Nanobody design against AF_1724

An arginine on a helix of AF_1724, an uncharacterized protein from Archaeoglobus fulgidus, stood out in the binding site: the starting nanobody's CDR1 loop held it through both hydrogen bonds and a salt bridge. Every structure and outcome here was predicted by a model, and no binding was measured.

Target: MEEKFRNCILGLAVGDALGMPVEGLSIENIRQLYGEVRDFLPSPYGDLNAGEWTDDTEQMVVLAESILETVYFDPENFAERLKRWFLETNSRRIGPSSTKAISNLMRGVHWTRAGVFSDTCGAAMRVAPIGLVYHFSLNLVERYAEISARVTHTGTAAIGGAVAVAVAIACNVLDFSDEEMLEEVLRRVEAYDNLLAEKIRYANEISDRDVEYAVEKLGNSISSLDVVPMAFYSYFAGKDFEESLIKAVNAGGDADSIAAICGAIKGAKGFAIPERWLEGLKDREFLEELATKLYELHMRIVKLT

Starting nanobody: QVQLVESGGGLVQAGGSLRLSCAASGSFFSIDAMGWYRQAPGKQRELVAAITSKGSTYYGDFVKGRFTISRGNAKNTVYLQMNSLSVEDTAVYYCAAKYTDYWGRTYDYWGQGTQVTVSS

Computed backbone of the complex, before any changes:
């Protein structure tokens, strides 16, 4: 169980760092510039070195640290920590929906009203700690994932995307089969956004097709309607962690979010992360420590109940 | 278009105090937060203190209660009271203001920096 927590957290950061250099590129652009991305690359803009991750991983850490402080998910604490993070971060890659929501929070708007009507994937990309810590109750995972999304996003696909990712992680920690996990995800997601549920189902149905076909059918924009189905496609299409992440990164578009989410879900299943990626990952020891703390919190909660 | 003018830096003995001031001028848009960041030689710039437009305050962990950020009578003025200074506090201190527009674009405004030097 602890290894699944570790590989979920590290897998998210690995996916973020792998996708970071090709964010915004088409499959054709990636092919022309690199052939196939298989390893960490530096940012073409000079802002990040190979193996460095982005706001995806940073916001996941913010959520994790909030839960470690409060034990149960507290949206006021999370909103407070998002404001502090926004003031402290050096990242220039923060999505406009998250930025506007956090600006609302800084101006005194209560977290129940600060979120923006948007379907961008910012809520889904950070939700992994909820799926890990509360996996003993899929209903609690769903509720906390929904509330965590509403702090910044009110779009139905954004909320449904956060639920999908958190539930998938929890099911994988519980050793569900891929079919059982998908059934739980779809059942819950369709209550939030039917199109998202249909695209996640379709992502599984086309898992034997190549990445180009999947991008054509599912999309690769920053929308949760694209990112989350593409992450599920990549999860199903790869036989191991490495193959899934290479497919996710080479989808292009919002590649860092697609690969971060895919890496979290695949790591939660217990798939081993290639050592070469772990050796190149920025702040590996910090992320391992974070995963251990989340596991210890989970064990403490379960022992008391 | 927003300009930040800093004052109050200088040389001080360990254990002493300084008060930094920052005034914003130019276009008077609603600002998310104003604050102070510092950068010592060979280190990354780090948050010292910030105050939001609603009045909430945030401090870097190294502050440990020694510094206080406050808003002046003019709505675009902030002060940093620094007490119990140590050699580790030696750095260039920058005033900053952060503004996010309706479309979610963030604008960061920085002062020129003021040197704070703490002697043993």
């Amino acid at each position: 169980m602890e290894e699944k927590f570790r590989n979920c957290i590290l897998g998210l950061a690995v996916g973020d760092a792998l996708g970071m250099p090709v964010e915004g590129l088409s499959i054709e652009n990636i092919r022309q510039l690199y052939g196939e991305v298989r390893d960490f690359l530096p940012s073409p803009y000079g802002d990040l070195n190979a193996g460095e991750w982005t706001d995806d991983t940073e916001q996941m850490v913010v959520l994790a640290e909030s839960i470690l402080e409060t034990v149960y998910f507290d949206p006021e604490n999370f909103a407070e920590r998002l404001k502090r993070w926004f003031l402290e971060t050096n990242s220039r890659r923060i999505g406009p929906s998250s930025t506007k929501a956090i600006s609302n929070l800084m101006r005194g708007v209560h977290w129940t009203r600060a979120g923006v009507f948007s379907d961008t994937c910012g809520a889904a990309m950070r939700v992994a700690p909820i799926g890990l810590v509360y996996h003993f109750s899929l209903n609690l995972v769903e509720r906390y994932a929904e509330i965590s999304a509403r702090v910044t996003h009110t779009g139905t696909a954004a909320i449904g995307g956060a639920v999908a990712v958190a539930v998938a992680i929890a099911c994988n920690v519980l050793d569900f089969s891929d079919e059982e996990m998908l059934e739980e995800v779809l059942r819950r997601v369709e209550a939030y956004d039917n199109l998202l549920a249909e695209k996640i189902r379709y992502a599984n149905e086309i898992s034997d097709r190549d990445v180009e076909y999947a991008v054509e059918k599912l999309g690769n924009s920053i929308s949760s309607l694209d990112v989350v189905p593409m992450a599920f496609y990549s999860y199903f299409a790869g036989k191991d962690f490495e193959e899934s992440l290479i497919k996710a990164v080479n989808a292009g578009g919002d590649a860092d979010s697609i690969a971060a989410i895919c890496g979290a879900i695949k790591g939660a299943k217990g798939f081993a992360i290639p050592e070469r990626w772990l050796e190149g990952l920025k702040d590996r020891e910090f992320l391992e420590e974070l995963a251990t703390k989340l596991y210890e919190l989970h064990m403490r909660i379960v022992k008391l109940t | 278009q927003v300009q930040l003018v800093e004052s109050g830096g200088g040389l001080v003995q360990a254990g002493g105090s300084l008060r930094l001031s920052c005034a914003a001028s130019g276009s008077f848009f609603s600002i998310d937060a104003m604050g102070w960041y510092r950068q010592a030689p060979g280190k990354q710039r780090e948050l010292v203190a910030a105050i939001t437009s609603k009045g909430s305050t945030y401090y870097g962990d190294f502050v440990k209660g020694r510094f206080t950020i406050s808003r002046g009578n003019a709505k675009n003025t902030v002060y940093l009271q620094m007490n119990s200074l140590s050699v580790e506090d030696t750095a260039v201190y920058y005033c900053a203001a952060k503004y996010t527009d309706y479309w979610g674009r963030t604008y960061d405004y920085w002062g020129q920096g003021t040197q704070v030097t703490v002697s043993s």

Numbering ran sequentially along each chain, without an antibody scheme. The arginine, target Arg107, met binder Ser30 and Asp32. In CDR2, binder Tyr58 lay against target Glu80, Arg84 and Leu87, while CDR3 covered target Phe86, Thr99 and Ser103. All changes were to the binder, each candidate being built on the best design so far.

Candidate 1, with aspartate in place of Thr52 and glutamine in place of Thr100, was predicted to bind more weakly than the start. Thr52 in CDR2 had rested against target Met106, and Thr100 in CDR3 against target Thr99 and Ser103. Compact threonines may have suited these spots, but the new pose was too uncertain to interpret.

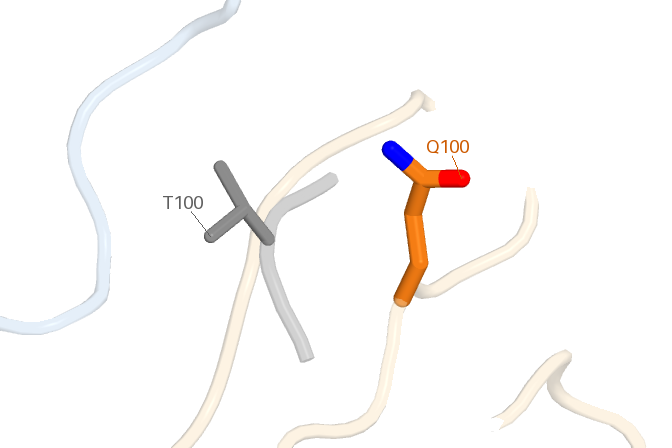
Glutamine in place of Thr100, with the old binder laid onto the new pose and no target residue near enough to draw; close-ups show old side chains gray, new ones orange and target residues blue. These views use one predicted model apiece and draw its polar contacts as dashes; the text follows the consensus of the predictions, so the two can differ.

Candidate 2 put isoleucine in place of Phe28, glutamate in place of Asp101 and glutamate in place of Thr106, and scored slightly below the start. Phe28 had lacked a steady partner, Asp101 had grazed target Lys100, and Thr106 had leaned on target Phe86. A charge beside that ring may have been unfavorable, though the model could not place this binder reliably.

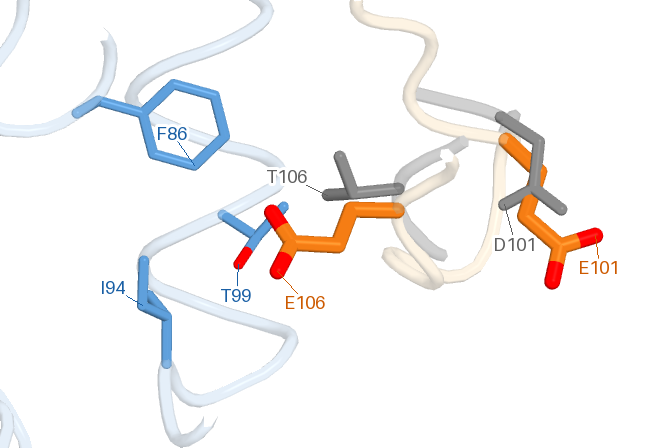
Glutamate in place of Thr106 and of Asp101, with target Phe86, Ile94 and Thr99.

Candidate 3, with glutamate in place of Ser30 and aspartate in place of Ser56, was predicted to bind far more tightly, and both changes were kept. Glu30 retained the backbone hydrogen bond to target Arg107 and traded serine's side-chain bond for packing. In CDR2, where Ser56 had made no lasting contact, Asp56 formed a salt bridge with target Lys83. Acids beside these basic residues plausibly explained the gain, though neither was tested alone.

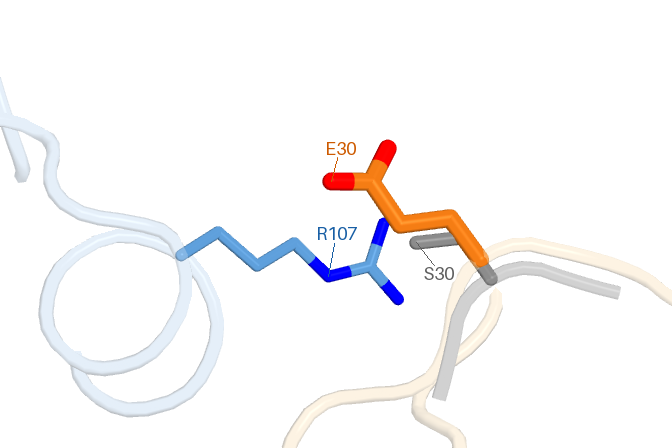
Glutamate in place of Ser30, with target Arg107.

Candidate 4 carried tryptophan in place of Tyr59, methionine in place of Thr100 and tryptophan in place of Tyr102, and was expected to be a far weaker binder than the best design so far. Position 59 kept its backbone bond to target Arg84, while position 102 lost a faint touch on target Lys100. Met100 gave up threonine's contacts with target Ser103 and Arg107. Binder Thr52 and Tyr58 also lost hydrogen bonds, suggesting that the added bulk had unsettled the wider interface.

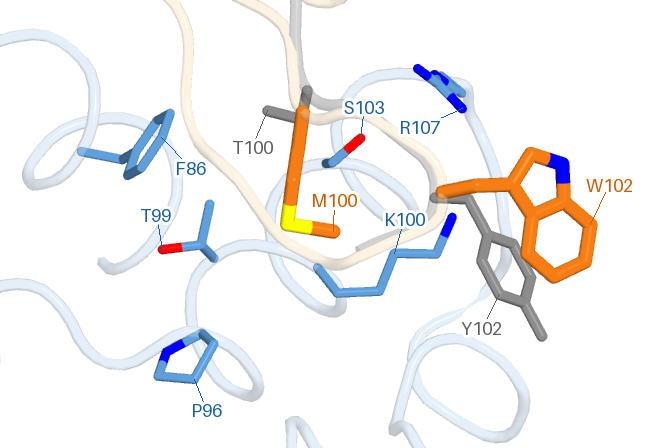
Methionine in place of Thr100 and tryptophan in place of Tyr102, with target Phe86, Pro96, Thr99, Lys100, Ser103 and Arg107.

Candidate 5, with asparagine in place of Asp32, aspartate in place of Tyr58 and glycine in place of Thr100, scored far below the best design so far. No dependable pose emerged. The changes removed a charge paired with target Arg107, a ring spanning target Glu80, Lys83, Arg84 and Leu87, and threonine's packing in CDR3. Any of these losses could have mattered.

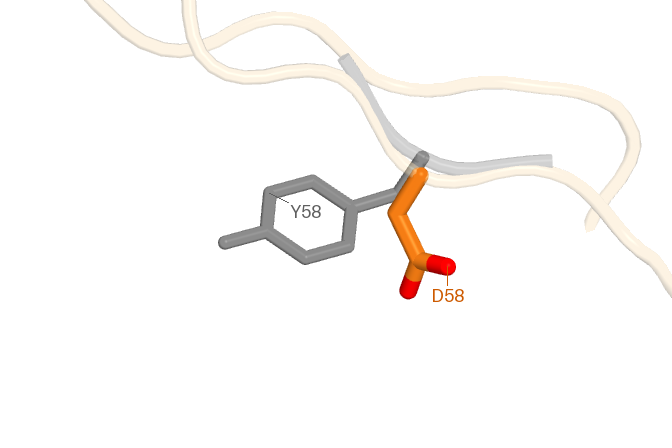
Aspartate in place of Tyr58, with the old binder laid onto the new pose and no target residue in range.

Candidate 6 combined isoleucine in place of Phe28, glycine in place of Lys54, aspartate in place of Gly104 and phenylalanine in place of Thr106. It was expected to be a stronger binder, and all four changes were carried forward. Ile28 found no steady partner, Gly54 kept a backbone bond to target Met106 but lost contact with target Gly108, and Asp104 met target Lys100. Phe106 reached beyond target Phe86 to Arg92 and Thr99. The ring's broader coverage may have helped, but its share could not be separated.

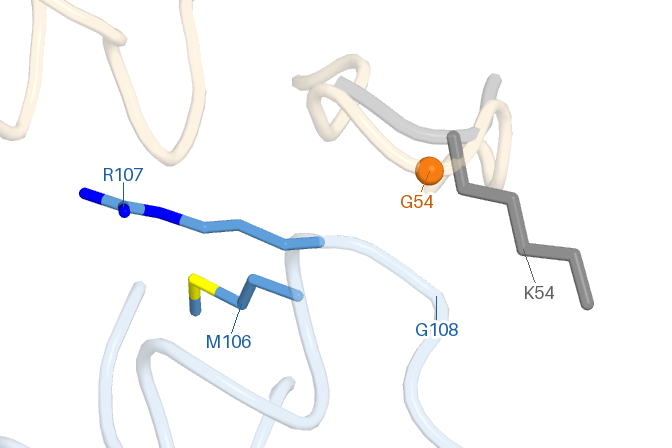
Glycine in place of Lys54, with target Met106, Arg107 and Gly108.

Candidate 7, with phenylalanine in place of Ser27 and tryptophan in place of Phe106, scored about level with the best design so far and was set aside. Position 27 in CDR1 stayed unengaged. Trp106 touched the same target residues as phenylalanine, so the larger ring apparently added little.

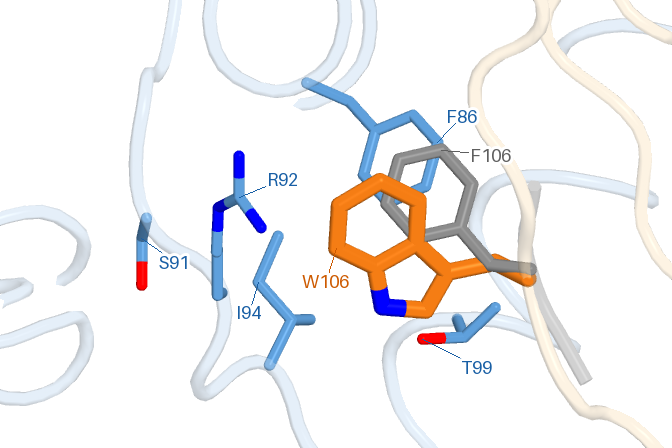
Tryptophan in place of Phe106, with target Phe86, Ser91, Arg92, Ile94 and Thr99.

In candidate 8, glycine in place of Trp103 was predicted to be harmless but no help, and was not kept. Neither residue at this CDR3 position held on to the target, consistent with a dispensable ring.

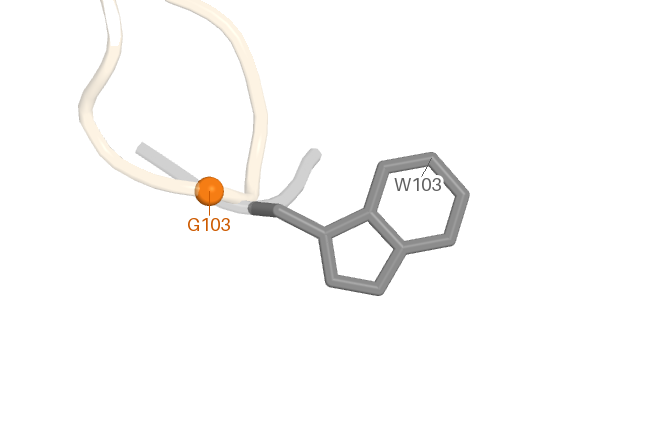
Glycine in place of Trp103, with no target residue close enough to show.

Candidate 9 put tyrosine in place of Ser53 and was predicted to bind about as tightly, leaving the best design so far unchanged. The CDR2 serine had only brushed target Met106 and Arg107. Tyrosine made a backbone hydrogen bond with the former and lay against the latter, but binder Glu30 lost its own packing on that arginine, perhaps cancelling the benefit.

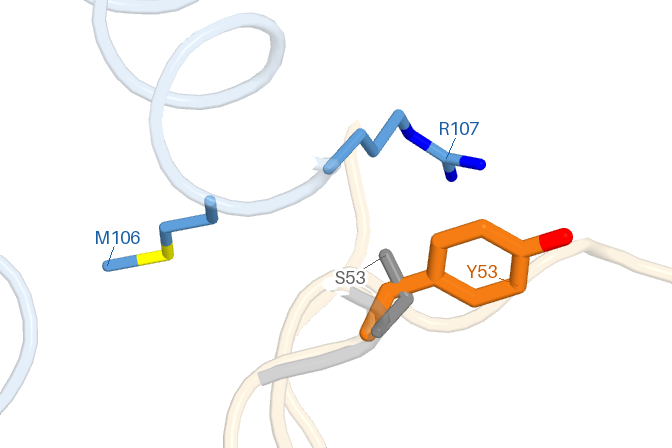
Tyrosine in place of Ser53, with target Met106 and Arg107.

Candidate 10, with glycine in place of Trp103 and leucine in place of Phe106, scored about the same as the best design so far and was not adopted. Position 103 again had no partner. Leu106 lost target Arg92 and Thr99 but still touched Phe86, suggesting that hydrophobic contact there mattered more than reach.

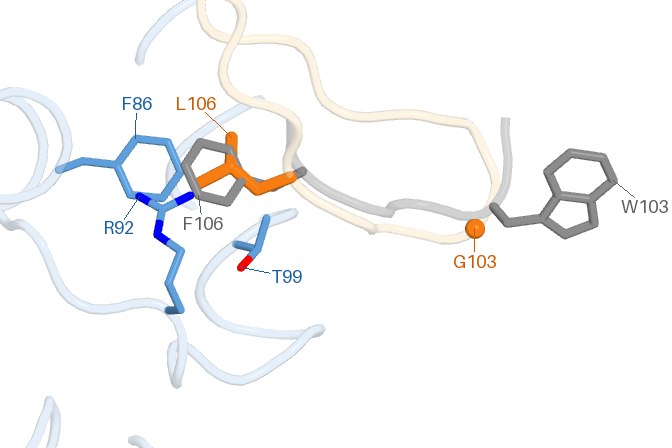
Leucine in place of Phe106 and glycine in place of Trp103, with target Phe86, Arg92 and Thr99.

Candidate 11 had serine in place of Tyr102 and tyrosine in place of Trp103. It was predicted to bind more tightly and became the best design so far. Neither CDR3 position steadily touched the target before or after, so the contacts did not explain the gain.

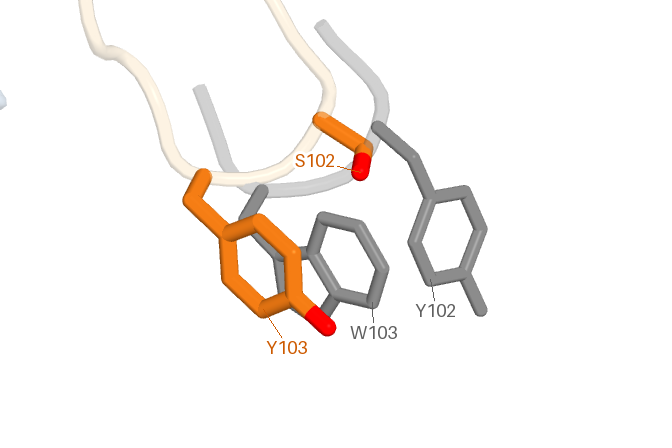
Serine in place of Tyr102 and tyrosine in place of Trp103, with no target residue near enough to draw.

Candidate 12, with glycine in place of Asp104 and threonine in place of Tyr107, was expected to bind about equally well and was dropped. Asp104 had pressed against target Pro96 and Lys100, which glycine only skimmed. Thr107 came just within reach of target Arg92, whereas tyrosine had made no steady contact.

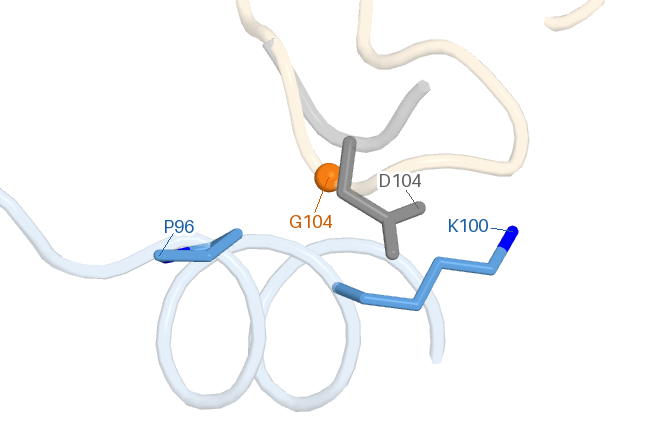
Glycine in place of Asp104, with target Pro96 and Lys100.

In candidate 13, glycine in place of Asp104 alone was predicted to be slightly helpful, and this return to the starting residue was kept. Contact with target Pro96 and Lys100 faded, while binder Thr100 regained a backbone hydrogen bond to target Arg107. Glycine may have let the loop settle. The same bond appeared in candidate 12, where Thr107 perhaps offset the small benefit.

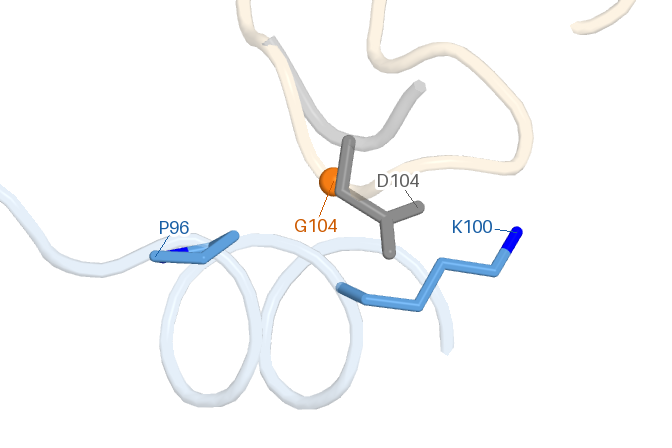
Glycine in place of Asp104 as a single change, with target Pro96 and Lys100.

Candidate 14, with glutamate in place of Asp101, scored about even with the best design so far and was not retained. Either acid only grazed target Lys100. Elsewhere, binder Tyr58 and Lys98 gained contacts while binder Glu30 and Thr100 lost bonds to target Arg107, possibly an even trade.

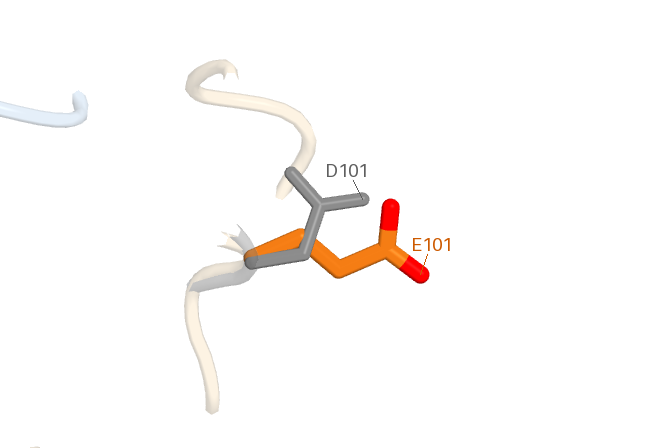
Glutamate in place of Asp101, with no target residue in range.

Candidate 13 was the best overall, predicted to bind far more tightly than the start through a confidently modelled interface. It differed from the start by Ile28, Glu30, Gly54, Asp56, Ser102, Tyr103 and Phe106.

Final nanobody: QVQLVESGGGLVQAGGSLRLSCAASGSIFEIDAMGWYRQAPGKQRELVAAITSGGDTYYGDFVKGRFTISRGNAKNTVYLQMNSLSVEDTAVYYCAAKYTDSYGRFYDYWGQGTQVTVSS

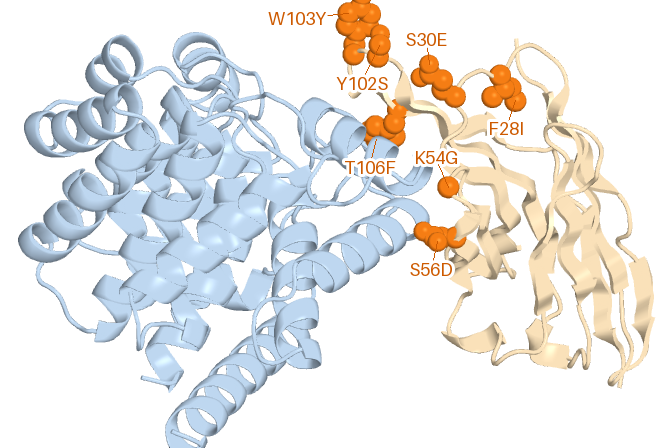
The final complex, with the target pale blue, the binder pale orange and side chains that differ from the start as orange spheres.

The predictions favored binder acids facing the target's basic residues: Glu30 and Asp32 at Arg107, Asp56 at Lys83, Asp61 at Arg84 and Asp108 at Arg92. They also favored keeping binder Tyr58 across target Lys83, Arg84 and Leu87, and compact threonines at binder positions 52 and 100. Binder position 106 appeared to suit a hydrophobic side chain against target Phe86, with phenylalanine, tryptophan and leucine faring similarly. Nearby in CDR3, Ser102 with Tyr103 was preferred, as was Gly104 by a small margin. The changes to avoid were replacing binder Asp32, Thr52, Tyr58 or Thr100 and, less clearly, putting an acid at 106, though each was tried only alongside other changes.